Designing a minibinder against ribosomal protein eL31 from Parvarchaeum

An arginine stands out from a helix of Parvarchaeum eL31, a protein of the large ribosomal subunit. Lysines and an exposed tyrosine lie along the same stretch, with a short strand and another helix alongside.

Target sequence: MAEQQIITVNMRRGMEKVPPYKKAAAGAKYLRAFIKRHLKATDVKISQDVNNEIFSRGMKNPRPSIRVMCSKDDKKIVTVNLIKQS

Starting binder, 78 residues: SRRERIVEEFVDVGVEMLYDWLSEAQKREFARLLRRRLRNGDVEGAKRVLREYAEANRVKINYKAAGELFALYERALQ

Predicted complex (target, then binder):
Amino acid sequence: MAEQQIITVNMRRGMEKVPPYKKAAAGAKYLRAFIKRHLKATDVKISQDVNNEIFSRGMKNPRPSIRVMCSKDDKKIVTVNLIKQS
Amino acid sequence: SRRERIVEEFVDVGVEMLYDWLSEAQKREFARLLRRRLRNGDVEGAKRVLREYAEANRVKINYKAAGELFALYERALQ
Repeated sequence: MAEQQIITVNMRRGMEKVPPYKKAAAGAKYLRAFIKRHLKATDVKISQDVNNEIFSRGMKNPRPSIRVMCSKDDKKIVTVNLIKQS
Repeated sequence: SRRERIVEEFVDVGVEMLYDWLSEAQKREFARLLRRRLRNGDVEGAKRVLREYAEANRVKINYKAAGELFALYERALQ
């Protein structure tokens, strides 16, 4: 089984200097870059549930943080799955 | 041009609404189809491209975000 970690990612820094209509997309891009760097991954694949959570409030008002489960395989590909936040 | 820049920005956001498990070829095809519709001002066609592509690839997209994308595109062209 691949190594797994739970991480809460604050995406605010990735969205600060971005026009409102791009904020959710910038959050998703920031998340991928953060996980790739943080877990030293060769590739990062965010799941559909993660993507939908980032866009759940539209393009302009994404939640600034997201809680995810990261699974790193033996090829250093990290799959990012959503952990629901209360 | 300004119009071309706006089209490319909105195509980029549309592609980002798709999740990472689609291939780069699939994402490029989607971008090509979406770009063609937006260049022609065919917003209803662009919405159809997004819906049909998501259904064909079993992607559940957030339609509130999709609606905002196309509404903002229309305003950006004014």

All structures here are computed, and each change in binding is a model's judgment of the predicted interface, not a measurement.

The first mutant, L69H, replaces a leucine on the binder's fourth helix that rests against target M59. Predicted binding is stronger, and the edit is kept. Histidine still meets M59, so the contacts do not explain the gain, though a partly polar ring may suit this spot.

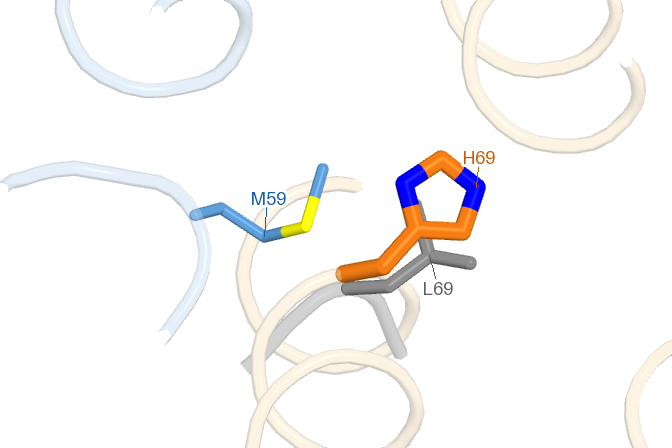
L69H beside target M59, with the old side chain gray, the new one orange and target residues blue. Each close-up shows one of several predicted models, with close polar atoms joined by dashes; the description keeps to bonds found in a majority of the models.

Y19R changes a binder loop tyrosine that lies against target R32. Predicted affinity is about the same, and the edit is set aside. Arginine also lies along R32, with packing perhaps offsetting the repulsion between like charges.

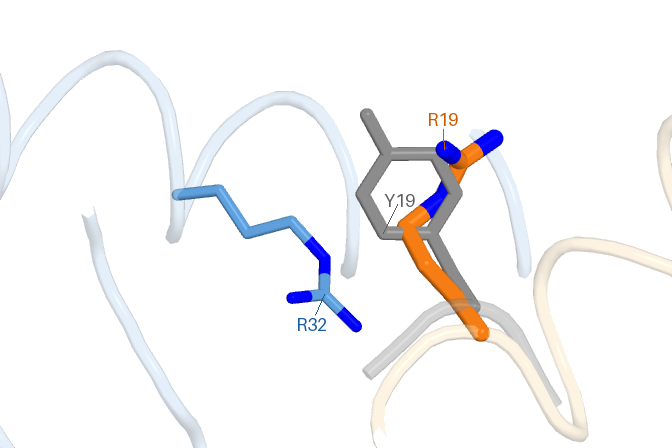
Y19R beside target R32.

G67D alters a fourth-helix glycine with no steady target contact. The modelled interaction gets weaker, so glycine stays. Aspartate makes no steady contact either, leaving the loss unexplained.

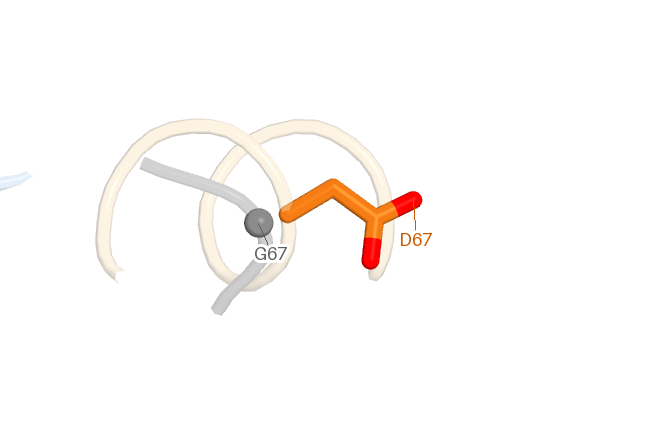
G67D, with no target residue close enough to draw.

D20V replaces a binder loop aspartate that forms a salt bridge with target R32 and touches target I46. Predicted binding is far weaker, and the edit is dropped. The model cannot place this binder with confidence, plausibly because valine offers R32 neither charge nor hydrogen bonds.

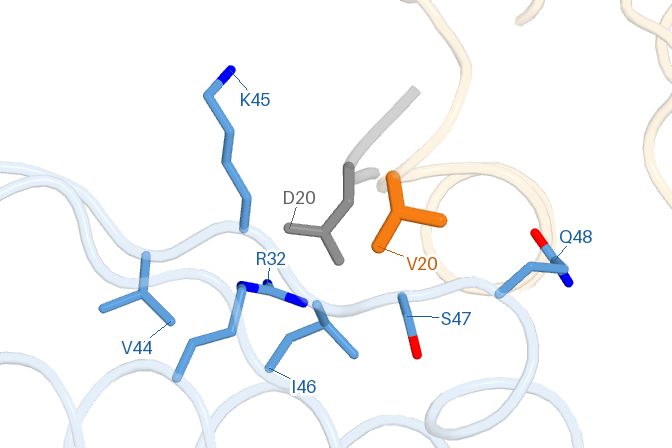
D20V with target R32 and V44 through Q48.

Y19F removes only the hydroxyl from the binder tyrosine against target R32. This mutant is expected to be a much weaker binder and is discarded. Its placement is uncertain. Since tyrosine and arginine both serve here, a polar tip may matter, although no specific hydrogen bond accounts for it.

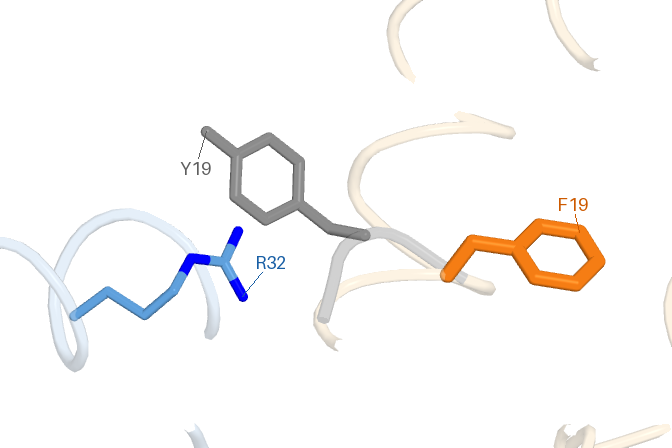
Y19F, laid onto the earlier design's pose, beside target R32.

A65G trims a fourth-helix alanine nestled against target F55, G58 and M59. Predicted affinity is lower, so alanine remains. Glycine only grazes G58 and M59; the missing methyl probably costs packing and may loosen the helix.

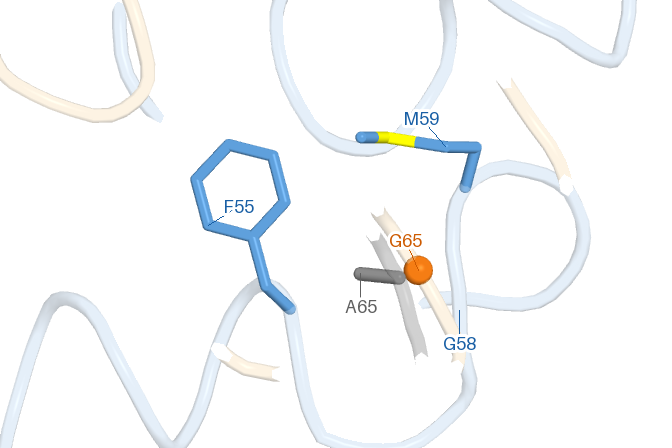
A65G with target F55, G58 and M59.

Farther along that helix, L72V shortens a leucine touching target Y21 and K60. The modelled interaction weakens, and leucine stays. Valine retains only Y21, suggesting too short a reach, and its branched shape is also less suited to helices.

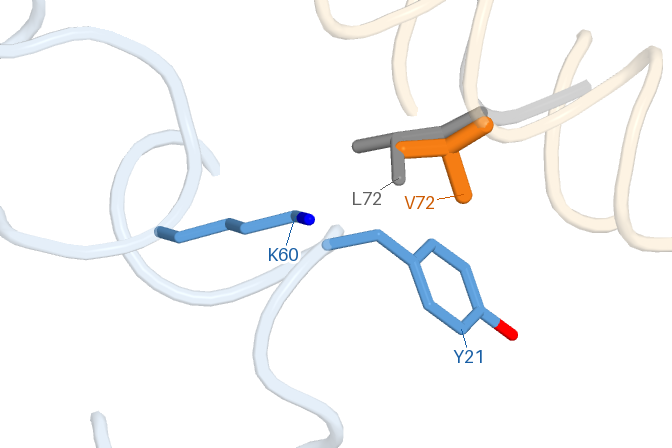
L72V with target Y21 and K60.

V7I/Y19R/G67D changes the binder tyrosine against target R32 and two residues without steady target contacts. Predicted binding is stronger than for the best design so far, and all three edits carry forward. Binder R19 lies along R32, while I7 and D67 stay off the interface. Elsewhere, binder E16 gains target F55 and binder N62 hydrogen-bonds to the backbone of target S56, but both shifts also appear with Y19R alone. Singly, Y19R is neutral and G67D unfavorable, and V7I is untested, so the gain belongs to the combination.

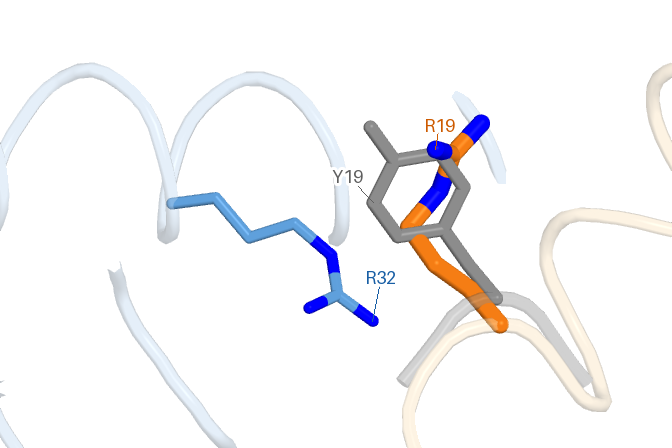
Y19R in the triple mutant, beside target R32.

K64E reverses a fourth-helix charge that has no steady target partner. Predicted affinity falls, and lysine is retained. Glutamate finds no partner either, but binder L72 loses target Y21, which may reflect a shifted helix.

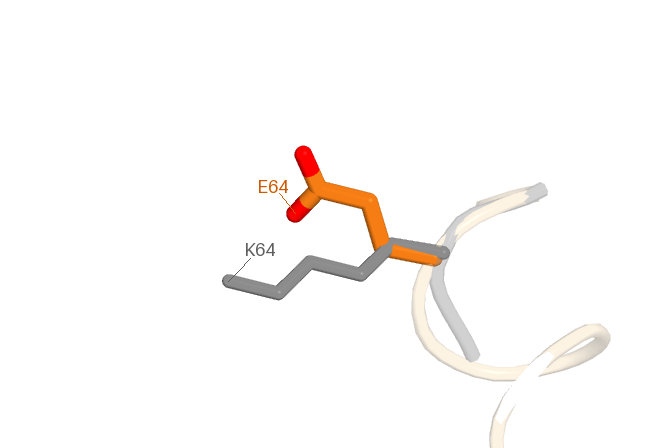
K64E, with no target residue close enough to draw.

On the binder's first helix, E9F replaces a glutamate that hydrogen-bonds to target Y21 and leans on both Y21 and K22. The modelled interaction gets far weaker, and the edit is rejected. No reliable binding arrangement emerges. Phenylalanine can neither make that bond nor complement the lysine's charge, a likely cause.

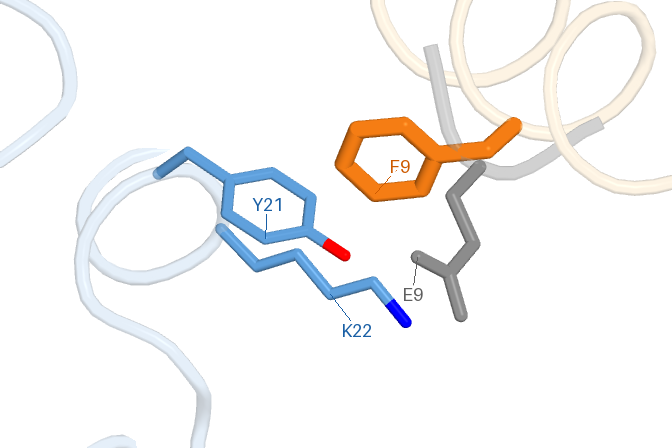
E9F with target Y21 and K22.

D20Y/V59P/K60E alters three binder loop residues. D20 pairs with target R32, touches K45 and hydrogen-bonds to the I46 backbone; V59 brushes target Q48 and N51; and binder K60 bonds to Q48 through its backbone. Predicted binding is much weaker, and none is kept. Tyrosine rests on target I46 and N51, proline has no steady contact, and glutamate just reaches target N52. The lost salt bridge and hydrogen bonds probably matter, but the blame cannot be divided.

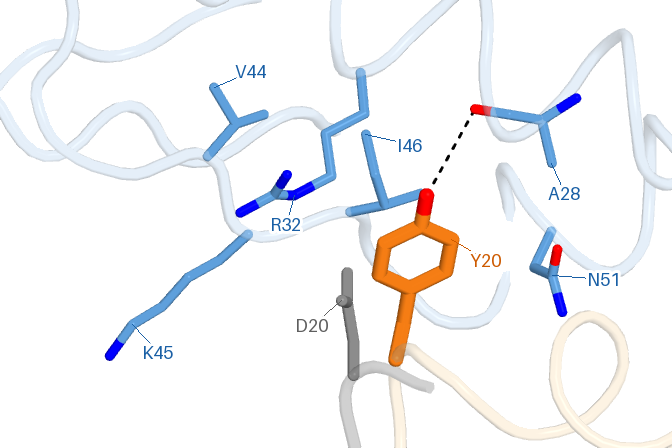
D20Y in the triple mutant, with target A28, R32, V44, K45, I46 and N51.

H69N swaps the binder histidine against target M59 for a smaller amide. A weaker binder is expected, so histidine stays. Asparagine touches both M59 and target Y21, while binder E16 loses target F55. With histidine ahead of both leucine and asparagine, ring shape may count for more than polarity alone.

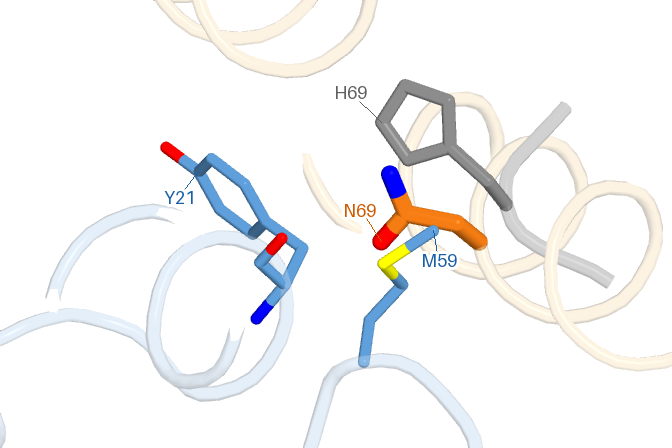
H69N with target Y21 and M59.

G14L adds a side chain to a first-helix position with no steady target contact. Predicted affinity is much higher, and this becomes the best design so far. Leucine itself stays off the target, but binder I6 now meets target Y21 and binder E9 forms a salt bridge with target K22, while binder M17 leaves target M59. Replacing a flexible glycine probably steadies the helix that presents these residues.

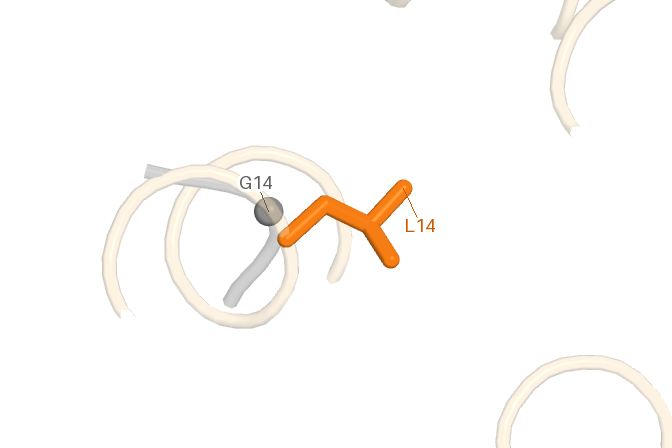
G14L, with no target residue close enough to draw.

E16Q/D20Q/L72F neutralizes both binder acids paired with target R32 and enlarges the leucine on target P20 and Y21. E16 also lies across target A25, A28, K29 and F55, while D20 holds target K45 and I46. Predicted binding is weaker, and the set is dropped. Q16 keeps only A25 and K29, Q20 hydrogen-bonds to R32 and retains the strand contacts, and F72 adds target M59. Losing both salt bridges is a plausible cause, though no edit is isolated.

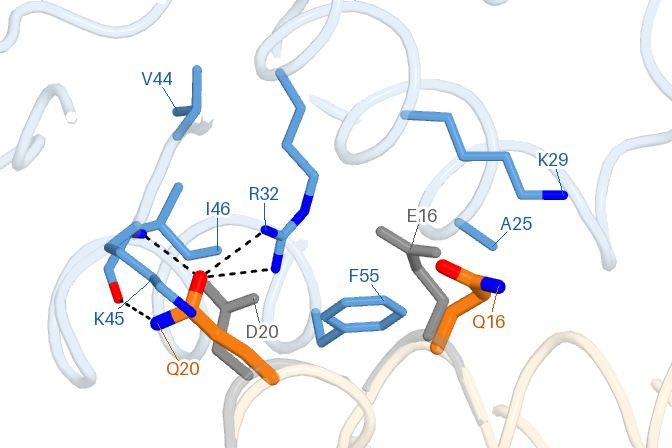
E16Q and D20Q with target A25, K29, R32, V44, K45, I46 and F55.

E16K reverses the charge of that binder glutamate, which bridges to target R32 and spans the neighboring helical surface. The modelled interaction gets weaker, so glutamate remains. Lysine touches only target A25, binder D12 loses its salt bridge to target K29, and binder D20 loses its bond to target I46. This basic patch probably repels the new charge.

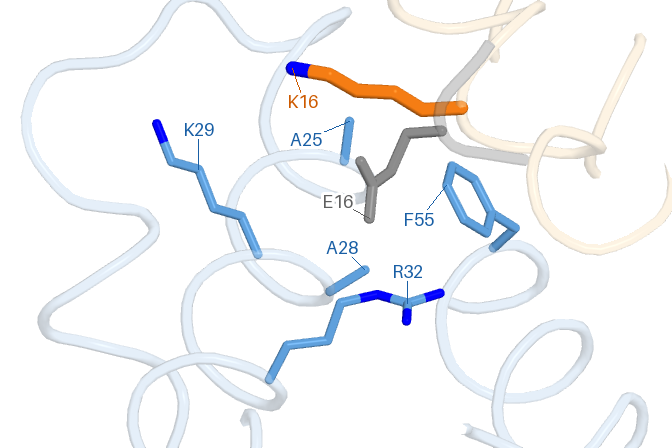
E16K with target A25, A28, K29, R32 and F55.

D20Y, now alone, replaces the binder aspartate linking target R32 to K45 and the I46 backbone. Predicted affinity is far lower, and the edit is discarded. Tyrosine hydrogen-bonds to R32 and lies against R32 and I46, but the salt bridge and backbone bond are gone. Together with the valine and glutamine mutants, this suggests a need for a compact acid.

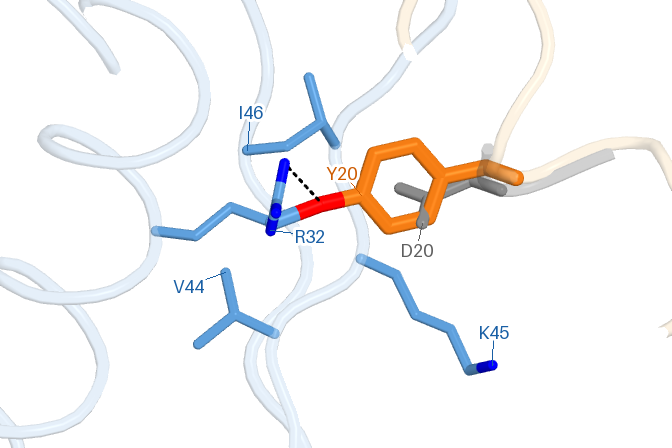
D20Y with target R32, V44, K45 and I46.

V59E puts a charge on a binder loop valine that only brushes target Q48 and N51. This is expected to be a far weaker binder, so valine stays. Glutamate grazes Q48, while distant contacts vanish, including binder D20 with the target I46 backbone and binder I6 with target Y21. Valine may support the binder's own loop, which would also fit the earlier proline-containing mutant.

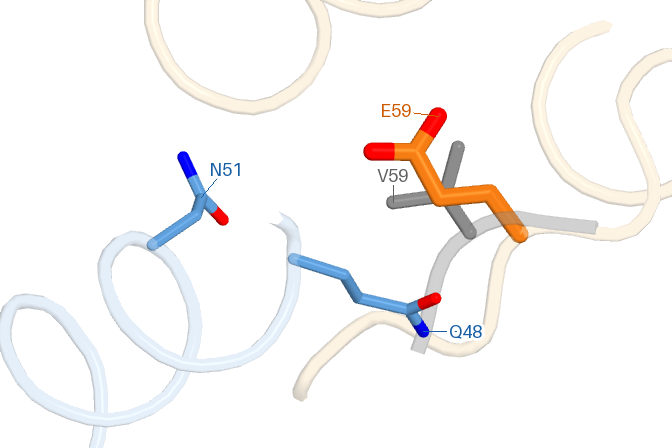
V59E with target Q48 and N51.

The best design overall is V7I/G14L/Y19R/G67D/L69H, with a confidently modelled interface and much stronger predicted binding than the start.

Final sequence: SRRERIIEEFVDVLVEMLRDWLSEAQKREFARLLRRRLRNGDVEGAKRVLREYAEANRVKINYKAADEHFALYERALQ

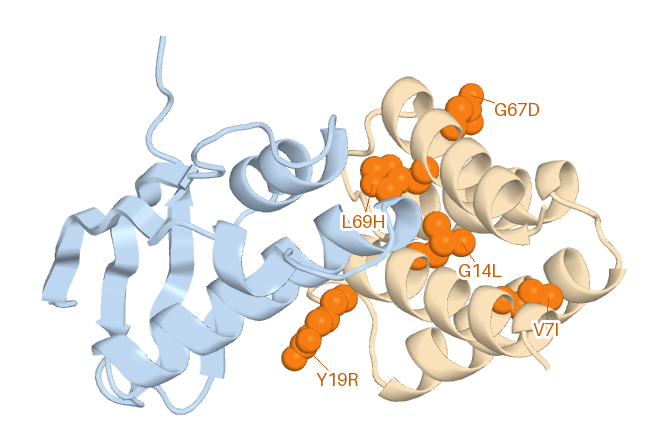
The final complex, with the target pale blue, the binder pale orange and side chains that differ from the start as orange spheres.

The predictions favor a binder that meets the target's basic helix with acids. Binder E16 and D20 pair with target R32, and D20 also bonds to the I46 backbone. Binder E9 engages target Y21 and K22, while binder D12, never edited, pairs with target K29. Around these charges, binder I6, F10, L72 and A76 cover target Y21, and binder W21 rests along target I46 through Q48.

Among the side chains tried, the model prefers leucine at binder position 72, histidine at 69 (finally against target A24), alanine over glycine at 65, and tyrosine or arginine at 19. It also favors residues with little or no target contact: L14, V59 and K64. It disfavors hydrophobic or aromatic replacements for the acids at 9 and 20, a positive charge at 16, phenylalanine at 19, and new acids at 59 or 64.